# Substitutions in a minibinder against an Aeromicrobium ketosteroid isomerase-related protein

The target was a ketosteroid isomerase-related protein from Aeromicrobium.

Target sequence: MTEPRDGTHPFLRALDRLTAASEVGDEAAFAHLFSPDATIWQSTVQRETSVPEFVRILRILDRTVTELQYVDRRVDVFESGAVEQHVLEGTRMSDRMRVRLQACVVVRFDERGLIRELREYIDSGEAAEFVSRHRSNTGT

Starting minibinder: MSPEEEAERRRLIEEIEEEEDELLNKEELSENEIEALAFLFYLTQKGVDMESASPKTLEEILKELRKILKEGGHEGYAEELVRRIKA

Predicted complex (target, then binder):
């Protein structure tokens, strides 16, 4: 048997799987990457949420934005997790405009390699505009 | 808060969640339905927590949701609502 080569760190592979599931809207694959008691925190939401609530966010994205793609991914592994910086891009369905969302995500894994904690830092304006065609031109 | 107020809150939350679930489970969405989902997403991303919202706030959310479903969205509708809710 050939020993596995040094290759992609398990945390990197987990993040690749998370990204792929998110891009195609594979809710089951997405959810299976989390421990049952995982916690999620997003700077835009400003409270802890559950995996089911996070999956609901994915469902909304899949129904409001097409061509979801994570680009400019940069991942830094640490002892219990990883930090990923990326840009999420897509085409907003309501008006066919290209939209982007810059994010930094800190993920920590349990002993089984499942995500135990996910903290995402994003600009609330970019997040809100990502799915909504226009929200800042109220008086003009 | 009174028990009647709490019961009304829960009923309104349930109505909003049912509307959202119906939209998320549809095979195809109209433009208005896409904008309705986008409106709900916008509220969440601005930190609006329906579980802690007053009945008045929830009524405004439901009313706006239904208006979007009938008429579509317009510029600034969600931003103005959030400003009122958080004021």
């Amino acid at each position: 048997m050939t020993e596995p080569r040094d290759g992609t760190h398990p945390f990197l592979r987990a993040l690749d799987r998370l990204t792929a599931a998110s891009e195609v809207g594979d809710e089951a694959a997405f959810a299976h990457l989390f421990s049952p008691d995982a916690t999620i925190w997003q700077s835009t939401v400003q409270r802890e949420t559950s995996v089911p609530e996070f999956v609901r966010i994915l469902r909304i994205l899949d129904r409001t934005v097409t061509e979801l793609q994570y680009v400019d991914r940069r991942v830094d592994v640490f002892e219990s997790g990883a930090v990923e910086q990326h840009v999420l891009e897509g085409t907003r369905m309501s008006d066919r405009m290209r939209v982007r969302l810059q994010a930094c995500v800190v993920v920590r894994f349990d002993e089984r390699g499942l995500i135990r904690e996910l903290r995402e830092y994003i600009d609330s304006g970019e997040a809100a505009e990502f799915v909504s065609r226009h929200r800042s031109n109220t008086g003009t | 808060m009174s028990p009647e107020e709490e019961a009304e809150r829960r009923r309104l939350i349930e109505e909003i969640e049912e509307e959202e679930d119906e939209l998320l489970n549809k095979e195809e969405l109209s433009e208005n339905e896409i904008e309705a989902l986008a409106f709900l997403f916008y509220l969440t991303q601005k930190g609006v927590d329906m579980e802690s919202a007053s009945p008045k706030t929830l009524e405004e959310i439901l009313k706006e949701l239904r208006k979007i479903l009938k008429e579509g969205g317009h510029e600034g509708y969600a931003e103005e609502l959030v400003r009122r809710i958080k004021a």

All structures and effects described here are computed predictions, and none has been tested in the laboratory.

## Step 1: L24S, K46N, E75K

With L24S, K46N and E75K, predicted affinity fell. Binder Leu24, on helix 1, had lain against target Arg56, Arg59 and Ile60; serine kept the backbone hydrogen bond to Arg63 but packed only on Arg59. Binder Asn25 also lost its hydrogen bond to Arg59. K46N removed a positive charge near target Arg135, while Lys75 still rested on target His134. The thinner packing at 24 was a plausible, though not isolated, cause.

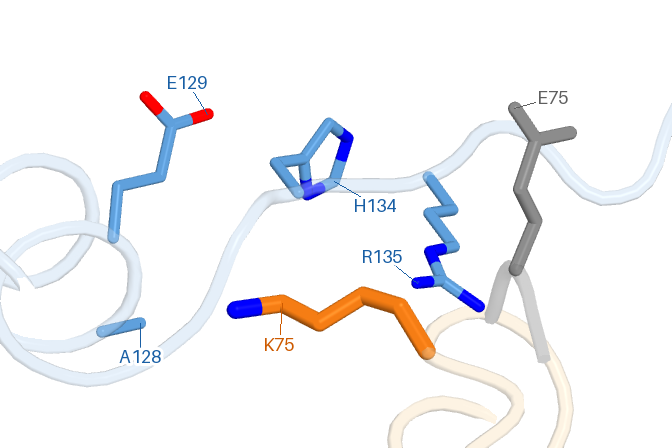
E75K near target Glu129, His134 and Arg135, with the old binder overlaid on the new pose (old side chain gray, new orange, target blue). The close-ups each come from a single predicted structure, whose polar contacts are dashed; the text follows the consensus of the predictions, so the two can differ.

## Step 2: E79H

E79H left predicted affinity about level. This helix 4 position merely exchanged a glancing contact with target Arg135 for one with Asn137. The starting design remained the current lead.

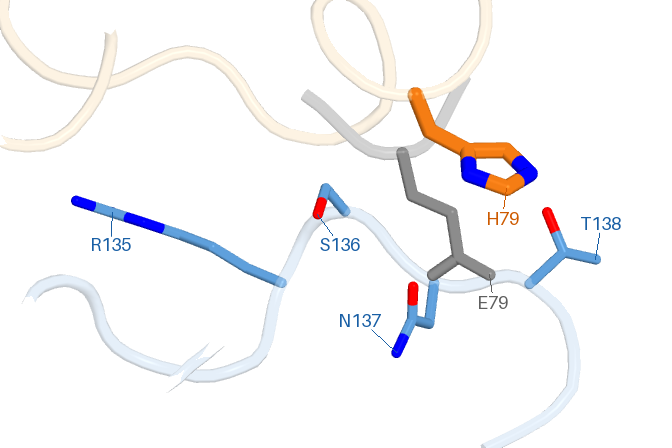
E79H beside target Arg135 and Asn137.

## Step 3: E35D

Predicted affinity rose with E35D, which became the current lead. The helix 2 glutamate had grazed target Ser94 and Arg133, whereas the shorter aspartate made no lasting contact. Binder Ile34, Ala38 and Tyr42 each lost some packing too, so the contacts did not explain the gain.

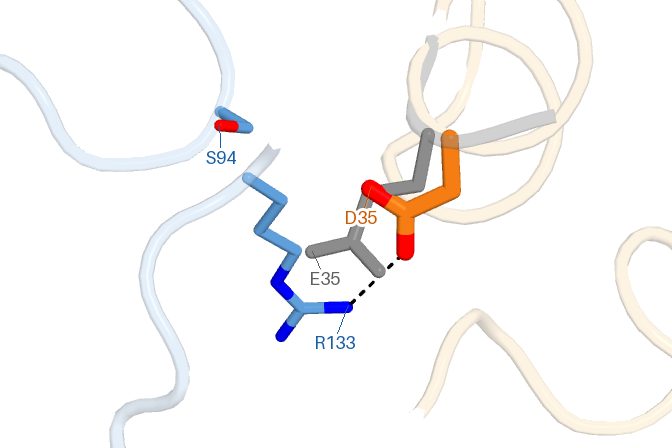
E35D with target Ser94 and Arg133.

## Step 4: E20I, L23I, E27D

Together, E20I, L23I and E27D made little difference to predicted affinity and were not kept. Isoleucine at binder position 20 gave up the salt bridge to target Arg56, and Ile23 stayed peripheral. Loop residue Asp27 gained a backbone hydrogen bond to target Arg63, while binder Tyr42 and Gln45 picked up packing on target Ala128. The bridge was apparently dispensable, or these gains offset its loss.

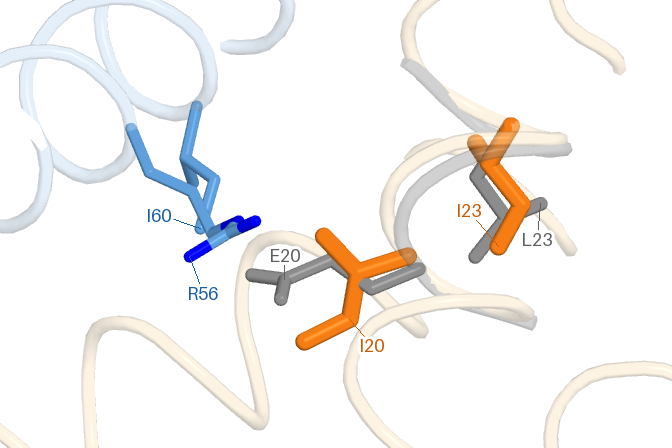
E20I and L23I near target Arg56 and Ile60.

## Step 5: Q45F

Q45F sent predicted affinity sharply down. Binder Gln45, on helix 2, had hydrogen-bonded to target Thr44. The ring could not do so, and lay on target Ala127 and Val131 instead, while binder Asp21 lost its salt bridge to Arg56. Binder Phe41, one turn away, already occupied Val131, so the two rings may have competed for space.

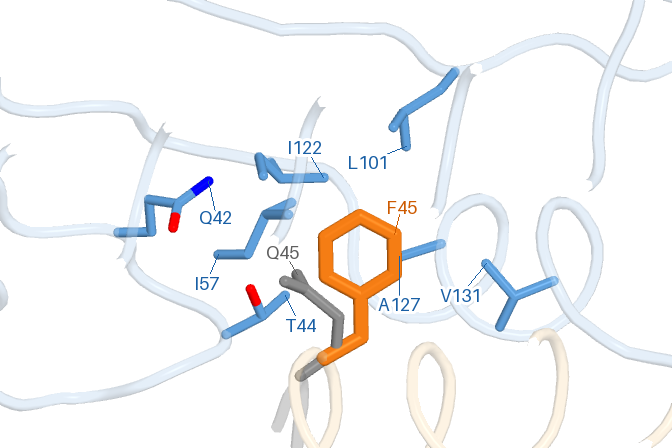
Q45F among target Thr44, Ala127 and Val131.

## Step 6: E27A, F41Y, H74S

Predicted affinity held steady with E27A, F41Y and H74S, and the current lead stood. Binder Tyr41 covered target Ile57, Ile60 and Val131 as phenylalanine had, and also reached Leu61. The added hydroxyl seemed tolerated in this nonpolar patch. Binder position 27 still only brushed Arg63, and 74 stayed clear of the target.

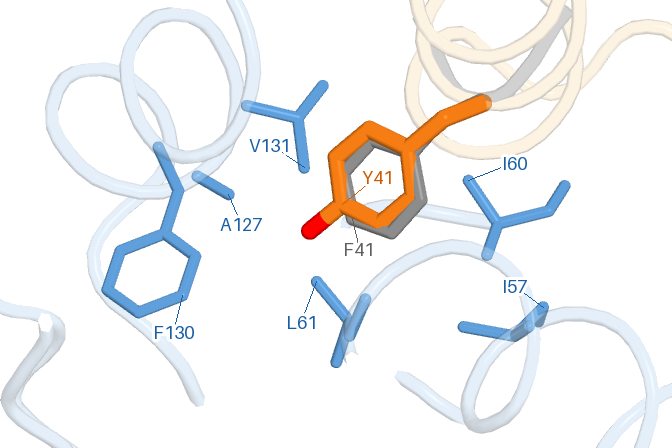
F41Y against target Ile57, Ile60, Leu61 and Val131.

## Step 7: D21S, G73P, H74P

The combination of D21S, G73P and H74P lowered predicted affinity. Binder Ser21 could not maintain the salt bridge to target Arg56. Pro73 skimmed target Arg133 and Arg135, and Pro74 made no steady contact. Consecutive prolines may have strained the entry to helix 4, but the three effects could not be separated.

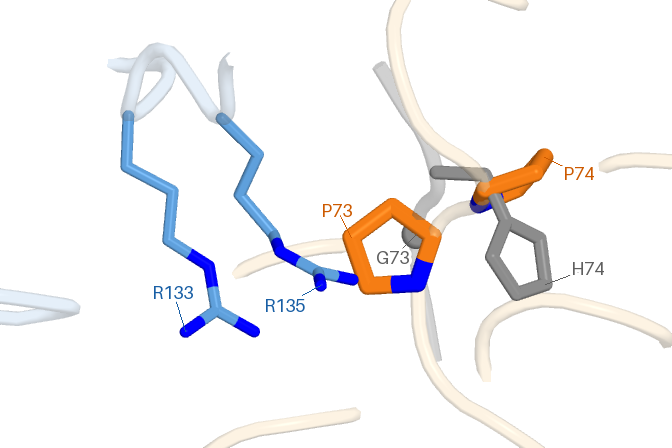
G73P and H74P near target Arg133 and Arg135.

## Step 8: E17L, L40S, F41G

E17L, L40S and F41G raised predicted affinity, and all three entered the current lead. Binder Glu17 had made no steady contact, but leucine packed on target Arg56, whose long aliphatic stem suits a nonpolar partner. Ser40 just reached target Ile60, and Gly41 largely vacated the patch of Ile57, Ile60 and Val131. Binder Leu24 gained a backbone hydrogen bond to Arg59. Removing the ring may have let helix 1 settle better, though no substitution could be credited alone.

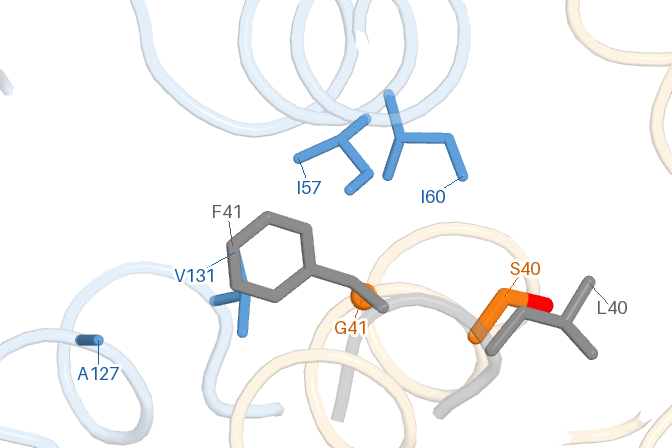
F41G and L40S facing target Ile57, Ile60 and Val131.

## Step 9: G73P

On its own, G73P scarcely moved predicted affinity and was not adopted. The loop proline grazed target Arg133, much as glycine had. This suggested that the fall in step 7 involved the other substitutions, although the background had since changed.

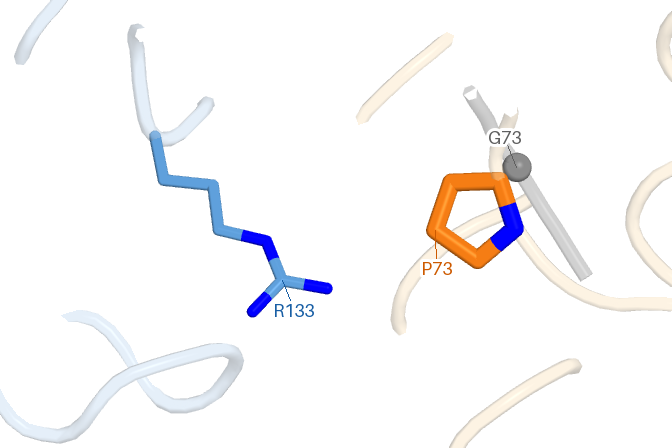
G73P beside target Arg133.

## Step 10: I34V, G47F, E75D

Predicted affinity dropped with I34V, G47F and E75D. The shorter binder Val34 kept target Thr64 but traded Met93 for Ser94, and Asp75 remained marginal. Phe47, replacing a loop glycine, packed on target Thr44, Ser124, Ala127 and Ala128. However, the pose shifted and binder Leu24 lost its hydrogen bond to Arg59, so the new packing may have come at the expense of the overall fit.

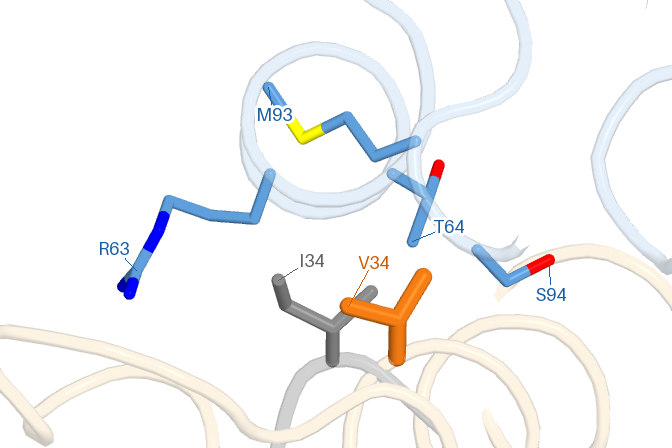
I34V among target Thr64, Met93 and Ser94.

## Step 11: G41A, Q45R, E51V

G41A, Q45R and E51V produced no clear change in predicted affinity and were set aside. Binder Ala41 touched target Val131. Arg45 gave up the hydrogen bond to target Thr44, made a backbone one to Ser124, and stretched across Ala127, Ala128 and Val131. Val51 packed on target Arg47 as glutamate had. Looser contacts at binder Leu24 and Ile34 perhaps cancelled the gains.

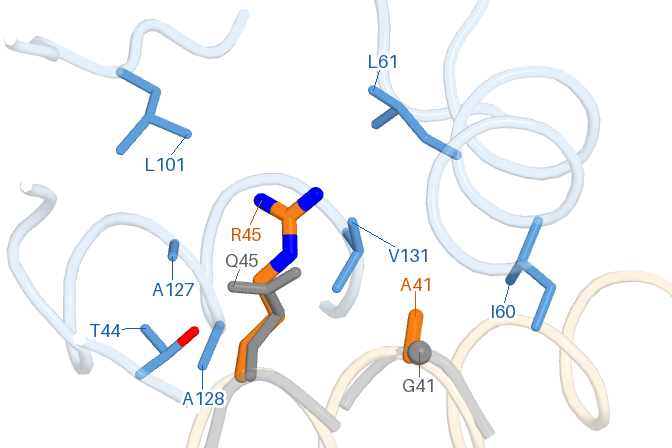
Q45R and G41A against target Ala127, Ala128 and Val131.

## Step 12: L17V, L24V, I34M

A steep fall in predicted affinity followed L17V, L24V and I34M. Binder Val17 hardly reached target Arg56, and Val24 lost Arg56, Ile60 and the hydrogen bond to Arg59. Met34 left target Thr64 and Met93 for Arg133. Valine is shorter than leucine and less comfortable in a helix, so both reach and local structure may have suffered.

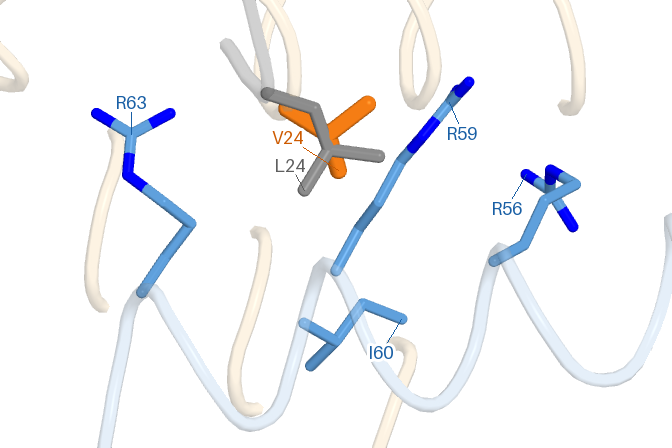
L24V facing target Arg56, Arg59, Ile60 and Arg63.

## Step 13: D21S, Q45F, E64L

With D21S, Q45F and E64L, predicted affinity rose, and the trio was carried into the current lead. Binder Phe45 gave up the hydrogen bond to target Thr44 but nestled among Ile57, Leu61, Ile122, Ala127, Ala128 and Val131, with a backbone hydrogen bond to Ser124. Ser21 dropped the salt bridge to target Arg56, which gained a hydrogen bond from the binder's own Thr44. Leu64, on helix 3, made no steady contact.

In step 5, Q45F had been costly beside Phe41. The likeliest reading was that Gly41 now left room for the ring to enter the hydrophobic pocket, although other substitutions also differed.

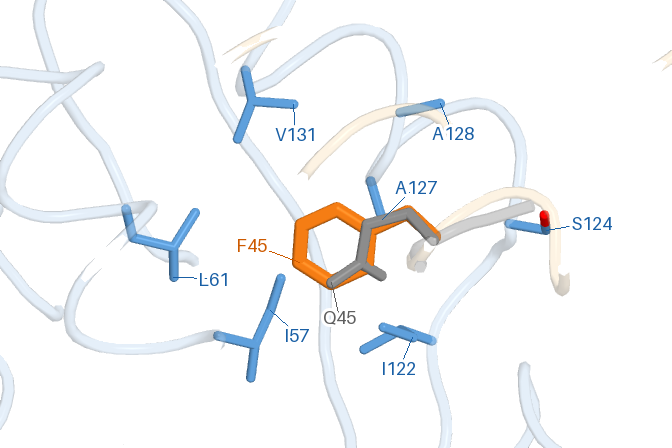
Q45F surrounded by target Ile57, Leu61, Ile122, Ala127 and Val131.

## Step 14: E28Q

E28Q was about neutral for predicted affinity and was not retained. Charged or not, this binder loop residue only brushed target Arg63. Neighbouring Glu27 lost its backbone hydrogen bond to that arginine at no evident cost.

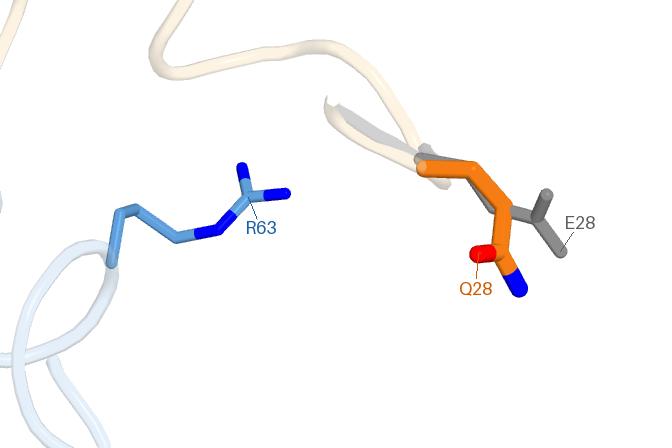
E28Q beside target Arg63.

## Step 15: E75W

Predicted affinity was also essentially unchanged by E75W, so the current lead kept glutamate. Binder Glu75 had formed a salt bridge with target Arg133, whereas tryptophan lay on Ser132 and His134. This target loop seemed to accept either kind of contact.

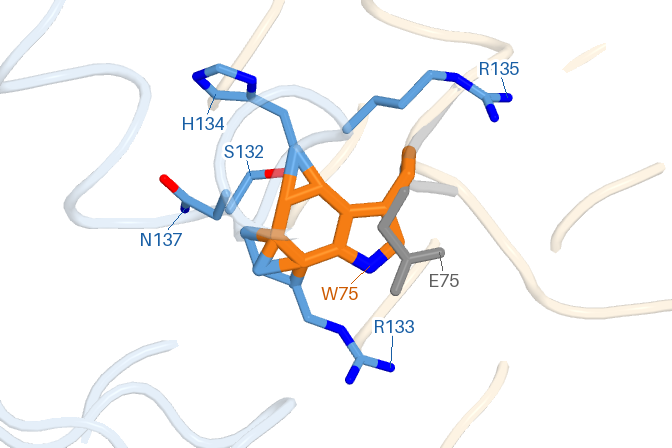
E75W along target Ser132, Arg133 and His134.

## Step 16: E20K

E20K made predicted affinity plunge, and the binder could no longer be placed reliably. Lysine put a positive charge where binder Glu20 had paired with target Arg56. Since isoleucine had been tolerated here in step 4, repulsion was a likelier cause than loss of the salt bridge alone.

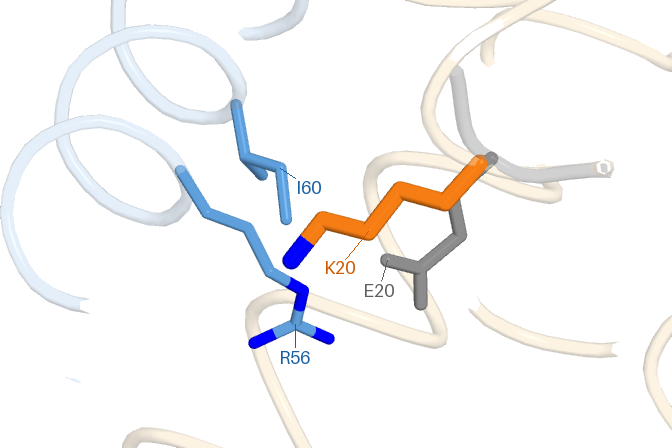
E20K near target Arg56 and Ile60, with the variant overlaid on the earlier pose.

## Step 17: L29P, L37Q, A38G

Predicted affinity fell heavily with L29P, L37Q and A38G, and again no trustworthy pose emerged. Binder Leu29 had packed on target Arg63, while Leu37 and Ala38 lay lightly against the surface around Thr64. Proline in the loop, with a polar residue and a flexible glycine in helix 2, may have disturbed the binder's own fold.

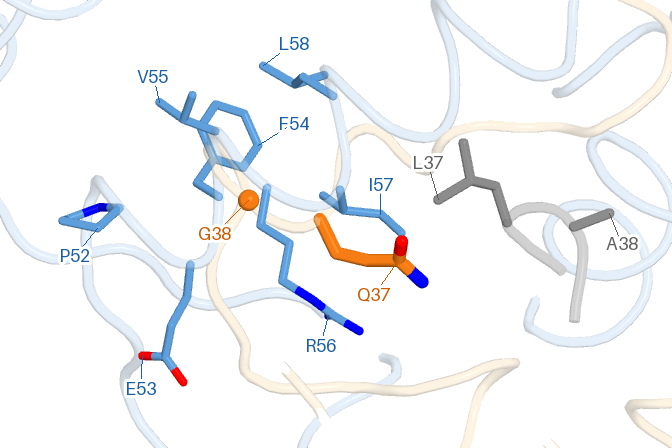
A38G and L37Q with target residues Pro52 to Leu58, the variant overlaid on the earlier pose.

## Step 18: L24H, F45H, E51D

L24H, F45H and E51D brought a large drop in predicted affinity. Binder His24 lost target Ile60 and the hydrogen bond to Arg59. His45, smaller and more polar than phenylalanine, retained only Ala127 of the pocket. Asp51 left target Arg47 and sat near the like-charged Glu53. New salt bridges from binder Glu31 and Asp35 to target Arg133 did not make up for this.

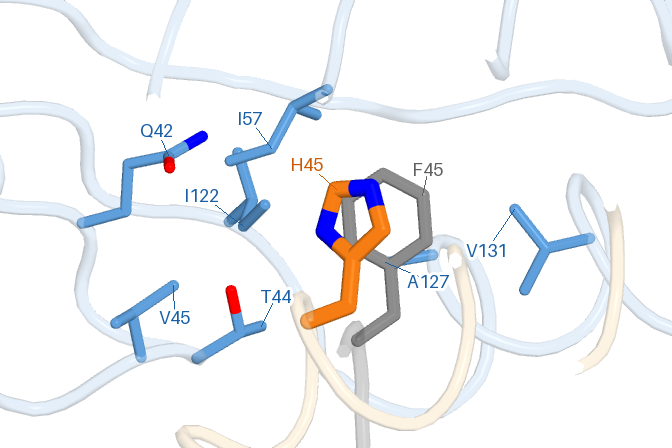
F45H near target Ile57, Ile122, Ala127 and Val131.

## Step 19: L37Y

Predicted affinity fell steeply with L37Y. Binder Leu37 had only skirted target Ile60, Arg63 and Thr64, and tyrosine grazed just Ile60. Yet binder Leu24 lost its packing on Ile60, and both it and Asn25 lost hydrogen bonds to Arg59. The bulky ring probably displaced the end of helix 1.

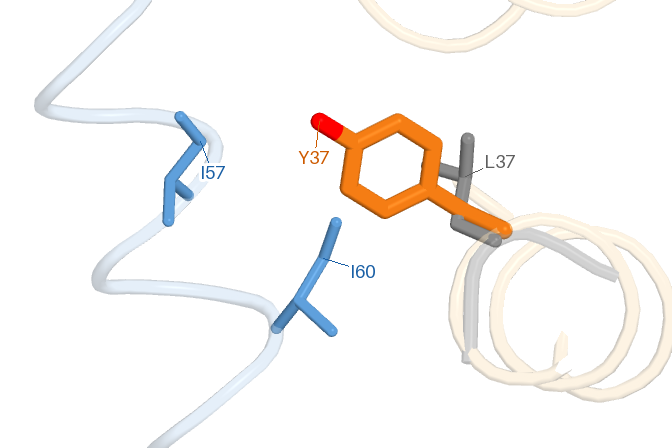
L37Y near target Ile57 and Ile60, with the old binder overlaid on the new pose.

## The final design

The best design came from step 13 and carried E17L, D21S, E35D, L40S, F41G, Q45F and E64L. Its predicted affinity was far above the starting design's, and its interface was modelled with confidence.

Final sequence: MSPEEEAERRRLIEEILEEESELLNKEELSENEIDALAFSGYLTFKGVDMESASPKTLEEILKLLRKILKEGGHEGYAEELVRRIKA

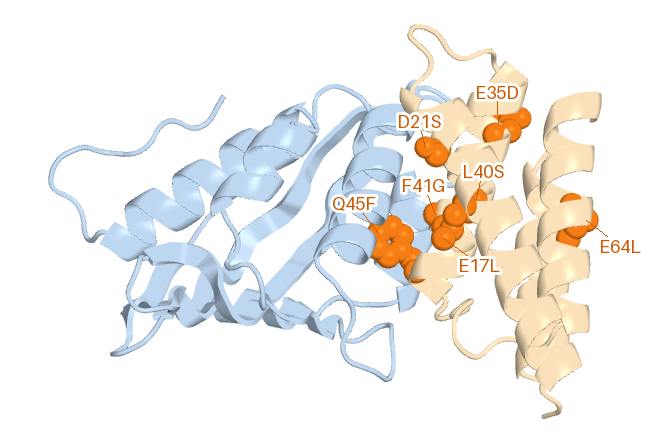
The final complex, with the target pale blue, the binder pale orange and the substituted side chains as orange spheres.

## What this target wants

The predictions favored two anchors. One was phenylalanine at binder position 45, filling the target pocket of Ile57, Leu61, Ile122, Ala127 and Val131, paired with glycine at 41. The other was helix 1 and its following loop, laid along target Arg56, Arg59, Ile60 and Arg63. There the binder used leucines at 17, 24 and 29 for packing, Glu20 for a salt bridge, and Asn25 and the backbone for hydrogen bonds. Every variant that replaced Leu24 or Ile34 lost predicted affinity, though always with other substitutions present.

The predictions argued against a positive charge at binder position 20, a bulky ring at 37, phenylalanines at both 41 and 45, and probably histidine at 45. Positions 28, 73, 75 and 79 each tolerated a lone substitution, with little to gain.